# Reshaping a nanobody against EspC

The starting design was a 120-residue nanobody lying across the helices of EspC, an excreted virulence factor associated with type VII (ESX) secretion in Actinomycetes. All structures and binding effects described here were computed, not measured.

Target sequence: MDPALDALRDRLAEIVASPPDNTDELVDTLSGLAKLSNQWSEAIQALRAPTRRLVGPAAAASVSVAARRAEESFIELEITLGDALAAQPRAIRQS

Starting nanobody: QVQLVESGGALVQPGGSLRLSCAASGRTSSINSTRWYRQAPGKEREWVAYITRKNGATLYEDSVKGRFTISRDDARNTVYLQMNSLKPEDTAVYYCAALERYGDDVSLYWGQGTQVTVSS

Modelled complex:
């Protein structure tokens, strides 16, 4: 079993079992999930060309749809992350 | 650091159009996405539109969908909000905000806001 894959599964399970309790924890979780969701979308997109070559154009079209759905998830998470950042009690910026 | 300056707010009649600008300066290469918010008097700030730098994908709040268009000009480091078919309920101070990812850090930077008034 790949230890890196196991660690990812355990982290995702922790979010489900014990969701964030404050805005700082929520921002950290959303930031990580948004980044993961973006990387997930890119990984699926990378499958399009080999799927077309090895399986056929109909299968590649299904991969393209999956990549688009993953990108939409990333966008929603990033909008939510921005809202969470705006909600943090300490919103001071140095210039 | 990222600095944002909005412009283009004005008084317009219902049904009119405006284009708002959000000019970015400073560490603009680290901007991941830009969004517009608005705040009407006595109401909470609400998200309006979003554009990602990655590939220009956009999303809109339901009440502005089909009327507002967010776009960007990378050469000028500027994001626009084209507002058509304006209604009195669109009256608000409009703010742009940029989400920056720099290493592991994520920050949200705000402009000063620009007033849009749609008078019946």
């Amino acid at each position: 079993m790949d230890p890196a894959l196991d660690a990812l599964r355990d982290r995702l399970a922790e979010i489900v079992a014990s969701p964030p309790d404050n805005t700082d924890e929520l921002v950290d979780t959303l930031s990580g999930l948004a980044k993961l969701s973006n990387q997930w979308s890119e990984a699926i997109q990378a499958l399009r060309a080999p799927t077309r070559r090895l399986v056929g154009p109909a299968a590649a079209a299904s991969v393209s749809v999956a990549a688009r759905r993953a990108e939409e998830s990333f966008i929603e998470l990033e909008i939510t992350l921005g809202d969470a950042l705006a909600a943090q009690p300490r919103a001071i910026r140095q210039s | 650091q990222v600095q944002l300056v909005e412009s283009g707010g004005a008084l317009v009649q219902p049904g009119g159009s405006l284009r708002l600008s959000c000019a970015a300066s400073g560490r603009t290469s680290s901007i991941n996405s830009t969004r517009w918010y608005r705040q009407a008097p006595g109401k909470e700030r609400e998200w309006v539109a979003y554009i990602t730098r990655k590939n220009g994908a956009t999303l809109y709040e339901d009440s502005v969908k089909g009327r507002f268009t967010i776009s960007r000009d990378d050469a000028r480091n500027t994001v626009y909000l084209q507002m058509n078919s304006l209604k009195p309920e669109d009256t608000a101070v409009y703010y742009c905000a940029a989400l920056e990812r720099y290493g592991d850090d994520v920050s949200l930077y705000w402009g000063q806001g620009t007033q849009v008034t749609v008078s019946s």

Residues are numbered sequentially along each chain, not by an antibody scheme. All three binding loops met the target. Ser33 in CDR1 and Tyr50 in CDR2 hydrogen-bonded to EspC's Glu78, while Tyr50 and Leu59 covered its Ile75 and Ile79. Further along that helix, CDR3's Leu99, Val106 and Leu108 rested on a patch formed by target Leu81, Gly82, Leu85 and Ala86. The nanobody's framework joined in through Tyr37, Trp47 and Trp110.

Each trial mutated the best design so far, called the parent sequence.

## The CDR3 base and the isoleucine patch

Trial 1 made Y109E, replacing a CDR3 tyrosine that had no lasting contact with EspC. Predicted affinity hardly moved. The glutamate found no partner either, and the mutation was dropped.

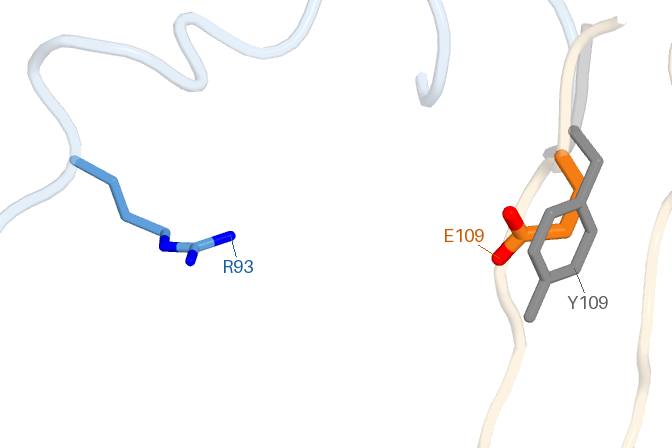
Y109E near target Arg93, with the old side chain gray, the new one orange and target residues blue. The close-ups each come from a single predicted structure, whose polar contacts are dashed; a bond that most other predictions lack is treated as absent in the text.

In trial 2, L59R changed the CDR2 leucine lying against target Ile75 and Ile79. Predicted affinity rose, and this became the parent sequence. Arginine kept that packing and added a salt bridge to target Glu76. Its long stem probably stood in for leucine while its charged tip reached the neighboring acid.

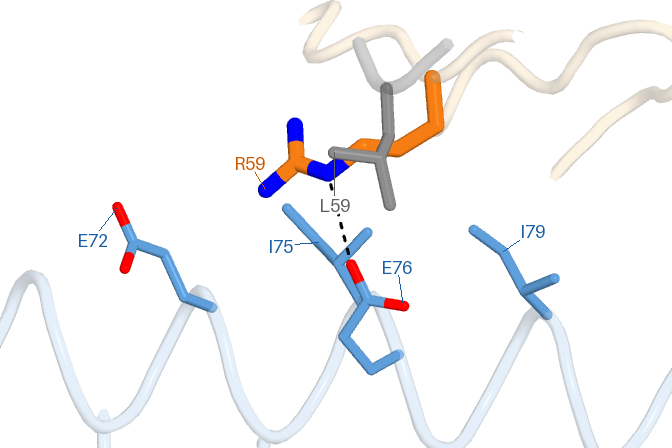
L59R beside target Glu72, Ile75, Glu76 and Ile79.

Trial 3, R59L+L99W+S107Y, reversed that mutation and enlarged two CDR3 residues: Leu99, which sat on target Leu81, and Ser107, which grazed target Leu85. Predicted affinity fell sharply. The nanobody could not be placed reliably, so no contacts explained the loss.

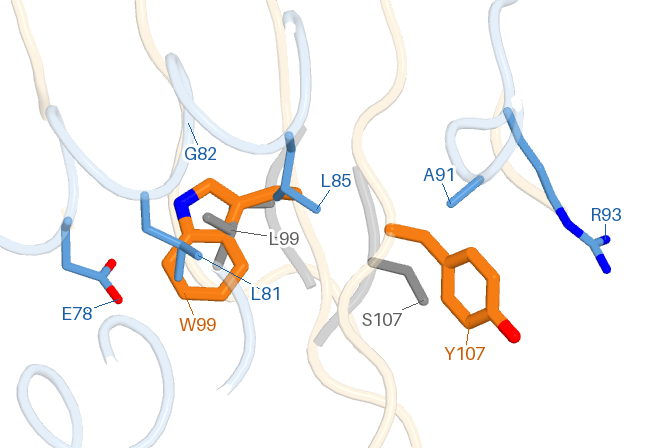
L99W+S107Y near target Glu78, Leu81, Gly82 and Leu85.

## The polar surface facing CDR1 and CDR2

Trial 4 combined T52Y+K54M+R101Q. Thr52 had brushed target Phe74 and Glu78, Lys54 had hydrogen-bonded to target Asn38, and Arg101 had engaged target Ser31 and Lys35. Predicted affinity stayed level, and the parent sequence stood. Tyr52 settled against target Phe74 and the nanobody's Arg35 paired with target Glu78, but Met54 and Gln101 largely let go. Gains and losses may have cancelled.

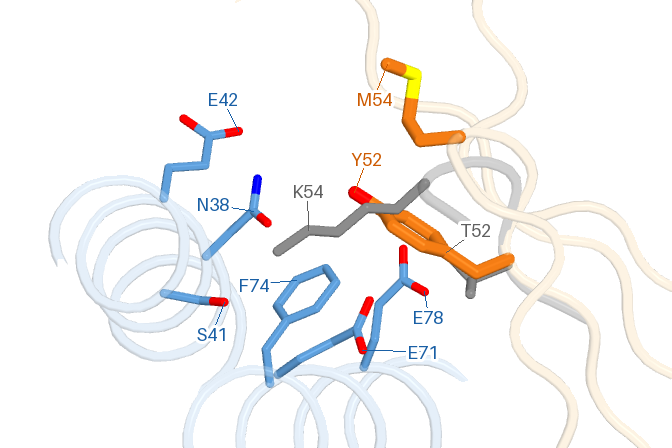
T52Y+K54M near target Asn38, Glu42, Glu71 and Phe74.

Trial 5 changed the same lightly engaged threonine alone, with T52R. Predicted affinity rose, and the mutation was kept. Arg52 hydrogen-bonded to EspC's Asn38, formed a salt bridge with its Glu71 and lay against its Phe74. The nanobody's Lys54 switched from target Asn38 to a salt bridge with target Glu42. Long, positive side chains appeared to suit this acidic surface.

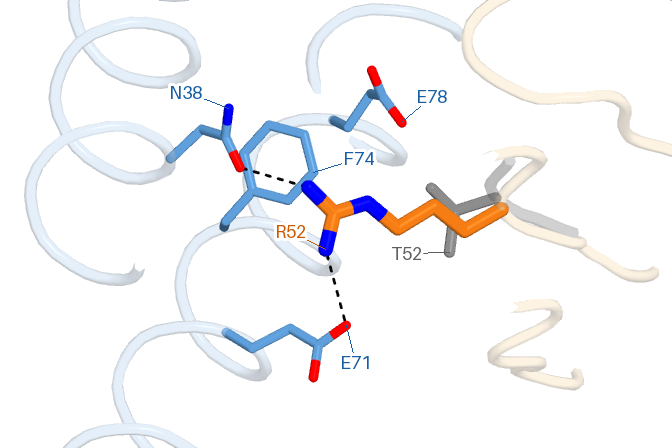
T52R among target Asn38, Glu71, Phe74 and Glu78.

N32S, in trial 6, shortened a CDR1 asparagine that only skimmed target Glu78. With predicted affinity unchanged, it was not adopted. Ser32 hydrogen-bonded to that glutamate, and the nanobody's Arg101 formed a salt bridge with it while losing a bond to target Ser31, perhaps an even exchange.

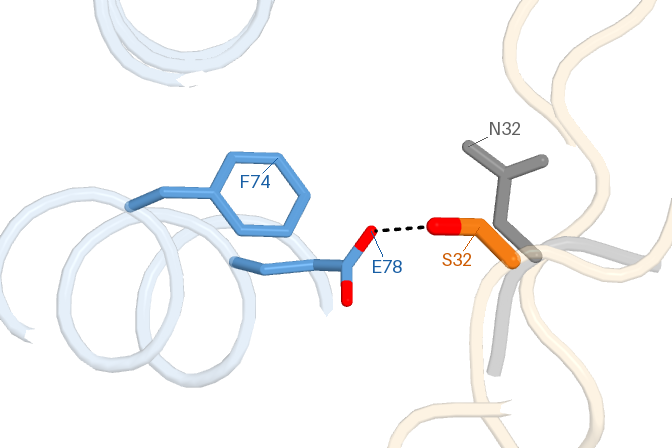
N32S beside target Phe74 and Glu78.

## Hydrophobic patches along the helix

Trial 7 tested R59L alone, removing the arginine that spanned target Ile75, Glu76 and Ile79. Predicted affinity fell. Leucine still covered both isoleucines but could not pair with the glutamate, supporting the salt bridge as the source of arginine's advantage.

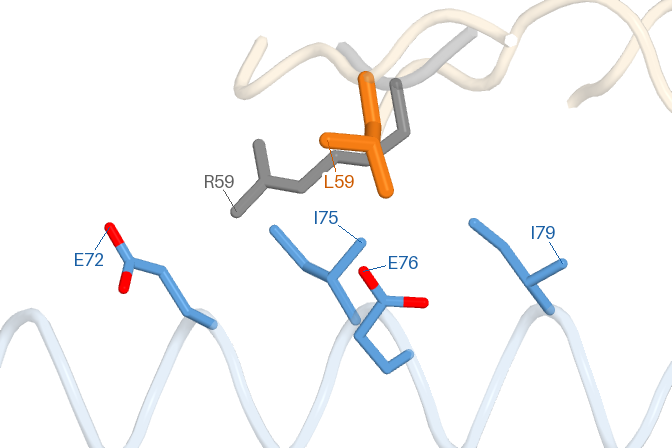
R59L beside target Ile75, Glu76 and Ile79.

In trial 8, L108Y put a ring where CDR3's leucine touched target Gly82, Leu85 and Ala86. Predicted affinity held steady, so leucine stayed. Tyrosine still covered EspC's Gly82 and Leu85, apparently enough to substitute.

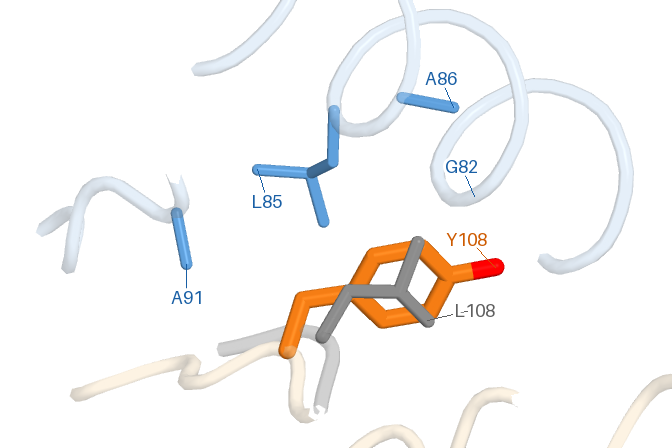
L108Y over target Gly82, Leu85 and Ala86.

Trial 9 trimmed the same leucine with L108A, and predicted affinity fell. Alanine reached only target Leu85. Taken with the tyrosine result, this suggested that the position needed enough bulk to fill the space over target Gly82, which has no side chain.

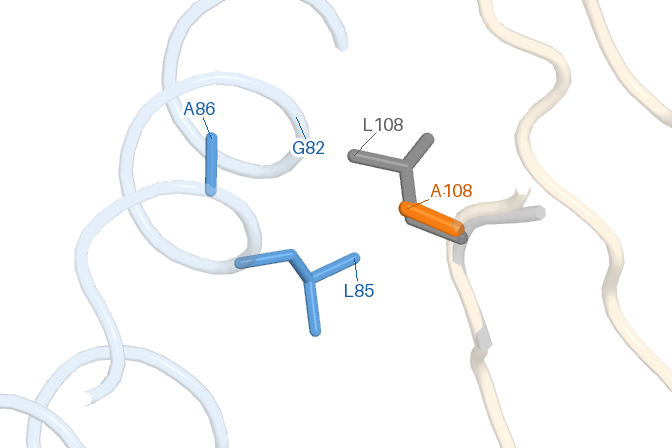
L108A over target Gly82, Leu85 and Ala86.

## Where the loops reach across the helices

Trial 10 made R52V+R101T+Y109H. In the parent sequence, Arg52 held target Asn38, Glu71 and Phe74, Arg101 bonded to target Ser31, and Tyr109 now leaned on target Arg93 and Gln94. Predicted affinity fell steeply. Val52 touched target Ile75 instead, and the other new residues had no stable partners. Despite fresh contacts around target Asp83, the nanobody's Ser33 and Tyr50 lost their bonds to target Glu78, suggesting that the whole interface had shifted.

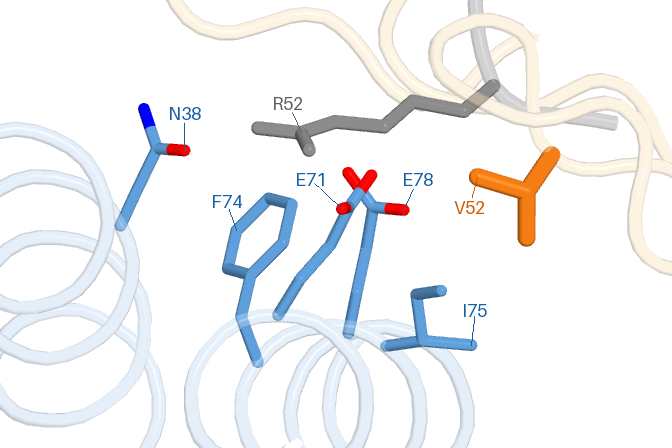
R52V near target Asn38, Glu71, Phe74 and Ile75.

Trial 11, R52N+K54S+R101W, replaced the same arginines along with the lysine paired with target Glu42. The result was a fall in predicted affinity. Trp101 spread over EspC's Ser31, Ala34, Lys35 and Leu81 and hydrogen-bonded to its Glu78, but Asn52 and Ser54 were mostly disengaged. The lost CDR2 salt bridges plausibly outweighed the new packing.

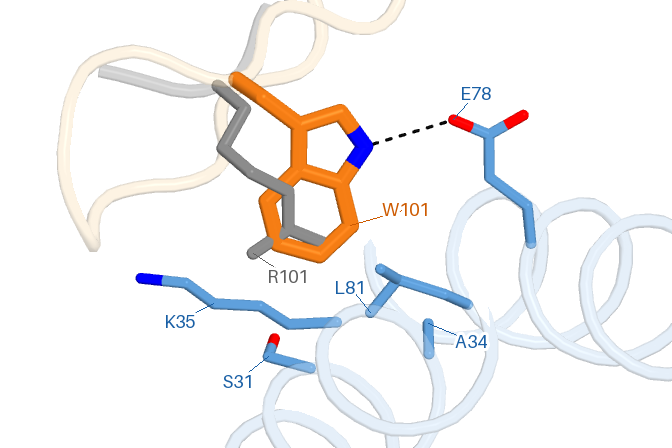
R101W among target Ser31, Ala34, Lys35, Glu78 and Leu81.

With R52S, trial 12 changed only the arginine linking target Asn38, Glu71 and Phe74. Predicted affinity fell a long way. Serine kept none of those contacts, presumably because it was too short to reach.

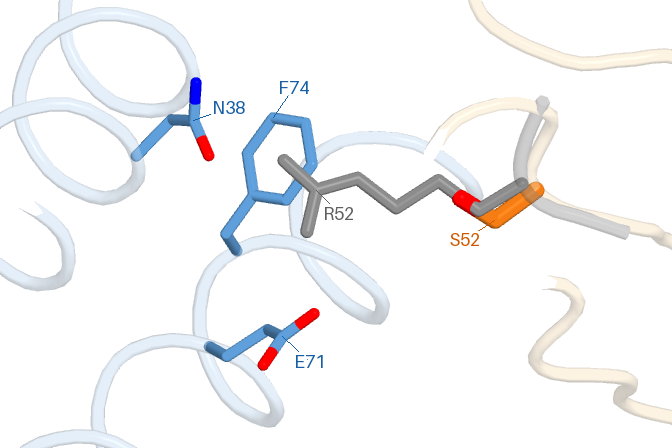
R52S near target Asn38, Glu71 and Phe74.

Trial 13 isolated R101T, at the arginine bonded to target Ser31. Predicted affinity was essentially the same, and the parent sequence was retained. Thr101 made no lasting contact, while the nanobody's Leu99 gained packing against target Glu78. Arg101 therefore seemed dispensable, and its loss alone was unlikely to explain trial 10.

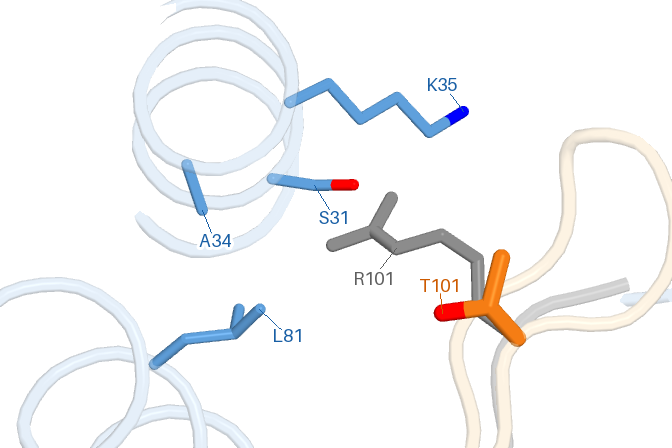
R101T near target Ser31, Ala34, Lys35 and Leu81.

## Target Glu78 and its neighbors

Trial 14 introduced Y50L+R52K+D104L. Tyr50 had bonded to target Glu78 and covered the nearby isoleucines, Arg52 had held target Asn38, Glu71 and Phe74, and Asp104 had paired with target Lys35. A large fall in predicted affinity followed. No trustworthy arrangement of the complex emerged, leaving the cause unresolved.

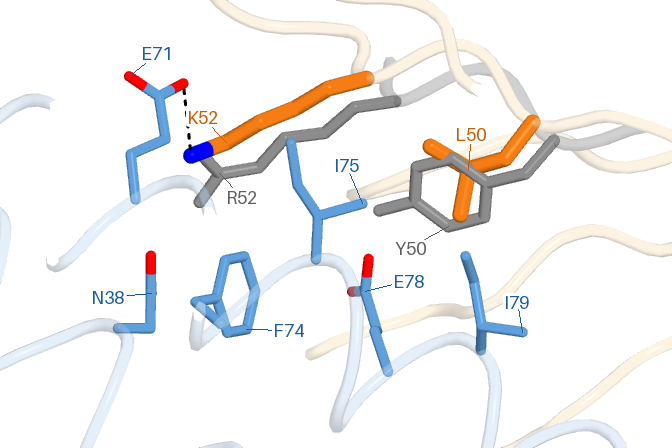
Y50L+R52K near target Glu71, Phe74, Ile75, Glu78 and Ile79.

In trial 15, R35M replaced a CDR1 arginine that by then only grazed target Glu78, Ile79 and Gly82. Predicted affinity showed no real change, and the mutation was set aside. Methionine made similarly faint contact with the latter two, so probably little was lost or gained.

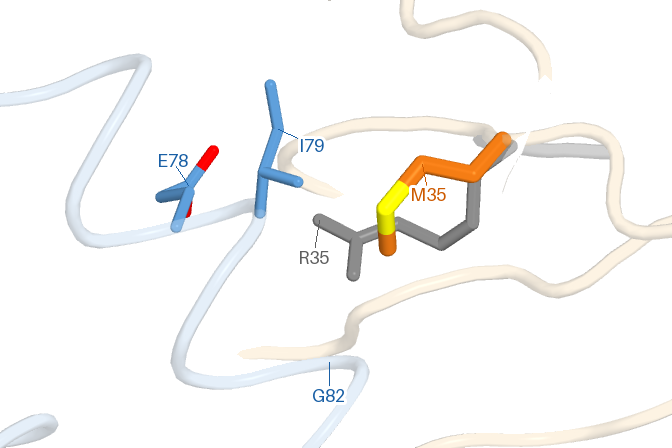
R35M beside target Glu78, Ile79 and Gly82.

Trial 16, R52Y, placed an aromatic residue where arginine met target Asn38, Glu71 and Phe74. Predicted affinity fell. Tyrosine preserved the hydrogen bond and the packing but not the salt bridge to target Glu71, which pointed to charge as part of arginine's value.

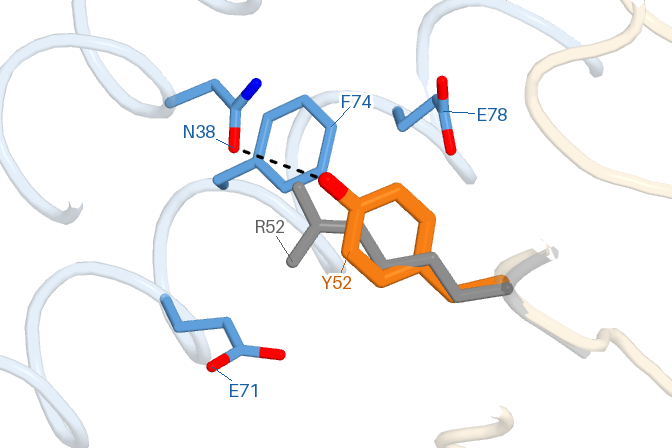
R52Y among target Asn38, Glu71, Phe74 and Glu78.

Trial 17 combined N32S+R35Y+R101Y, changing the CDR1 residues that skimmed target Glu78 and the arginine bonded to target Ser31. Predicted affinity rose, and all three mutations entered the parent sequence. Ser32 and Tyr101 hydrogen-bonded to target Glu78, and Tyr35 bonded to its backbone. Tyr35 also covered target Gly82, and Tyr101 lay against target Lys35 and Leu81, although the nanobody's Asp104 lost its salt bridge. Enclosing the glutamate while supplying hydrogen bonds may have helped, but no single mutation could be credited.

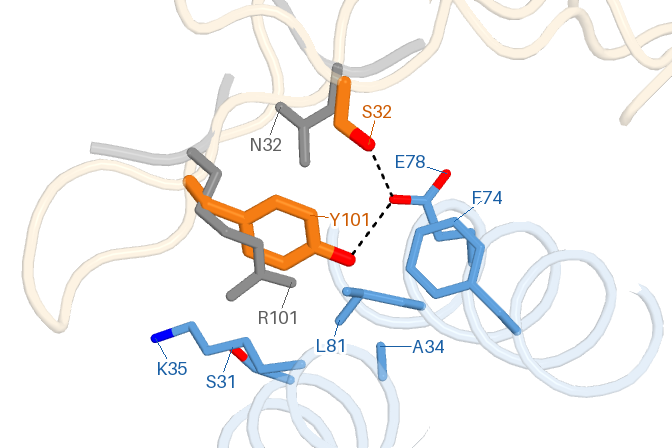
N32S+R101Y around target Lys35, Phe74, Glu78 and Leu81.

In trial 18, S33R swapped a small hydrogen-bond partner of target Glu78 for a large, positive one. Predicted affinity fell heavily. Arg33 formed a salt bridge with the glutamate and touched target Phe74, but the nanobody's Ser32 lost its bond to that glutamate, and Tyr50 and Tyr101 lost their packing against it. Arginine probably crowded an already filled site.

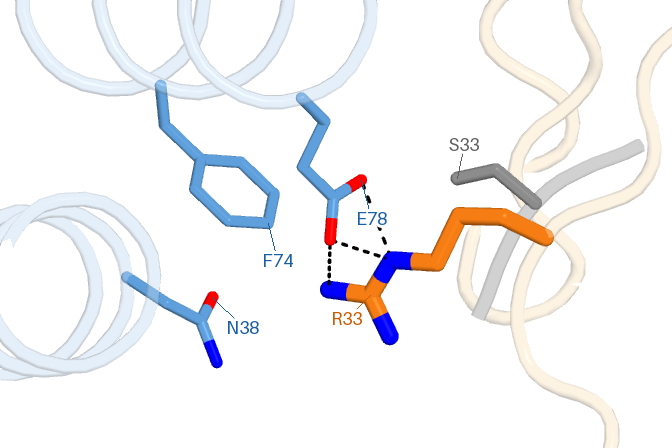
S33R near target Asn38, Phe74 and Glu78.

Trial 19 made Y35H, shrinking the ring that lay on target Glu78 and Gly82. Predicted affinity remained about level, so tyrosine stayed. Histidine gave up the backbone hydrogen bond and rested on target Ile79 instead, implying that tyrosine's particular contacts were not essential.

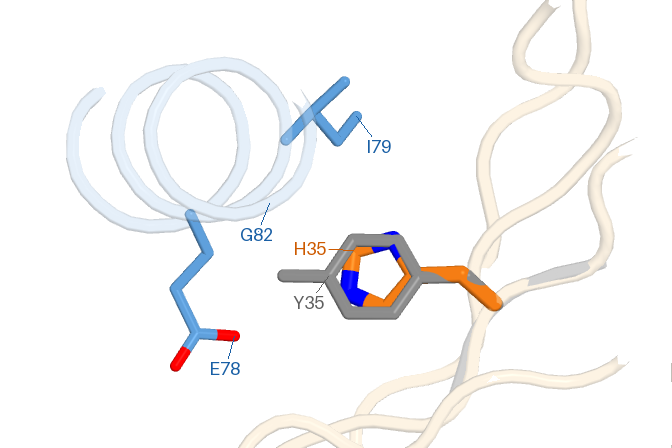
Y35H beside target Glu78, Ile79 and Gly82.

## The assembled interface

The best design came from trial 17 and carried N32S+R35Y+T52R+L59R+R101Y. Its predicted affinity was far above that of the starting nanobody, and its interface was modelled with confidence.

Final sequence: QVQLVESGGALVQPGGSLRLSCAASGRTSSISSTYWYRQAPGKEREWVAYIRRKNGATRYEDSVKGRFTISRDDARNTVYLQMNSLKPEDTAVYYCAALEYYGDDVSLYWGQGTQVTVSS

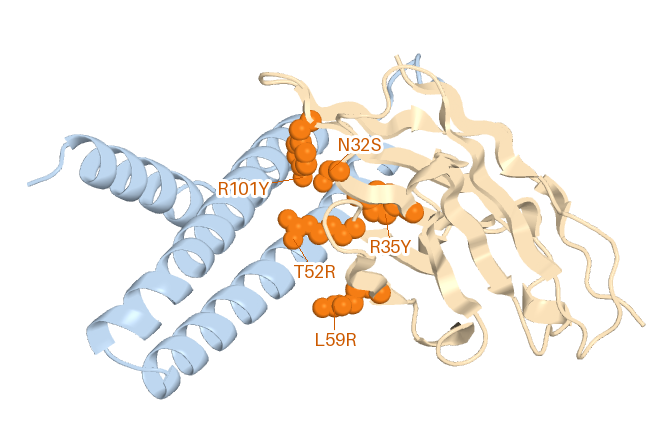
The final complex, with EspC pale blue, the nanobody pale orange and the mutated side chains as orange spheres.

## What EspC wants from a binder

The predictions favored long, positive side chains facing the target's outlying glutamates. The clearest cases were the nanobody's Arg52, reaching target Glu71, and Arg59, reaching target Glu76, each of which combined a salt bridge with hydrophobic packing.

Around target Glu78, they favored neutral hydrogen-bond donors: serines at nanobody positions 32 and 33 and tyrosines at 50 and 101, though their separate contributions were not established. Nanobody position 35 tolerated several side chains, while 108 needed bulk, such as leucine or tyrosine, over target Gly82 and Leu85.

The modelled results argued against short or uncharged residues at nanobody position 52, leucine at 59, alanine at 108 and arginine at 33. An added salt bridge appeared to help where it came with intact packing, but did not compensate for disturbing the snug contacts around target Glu78.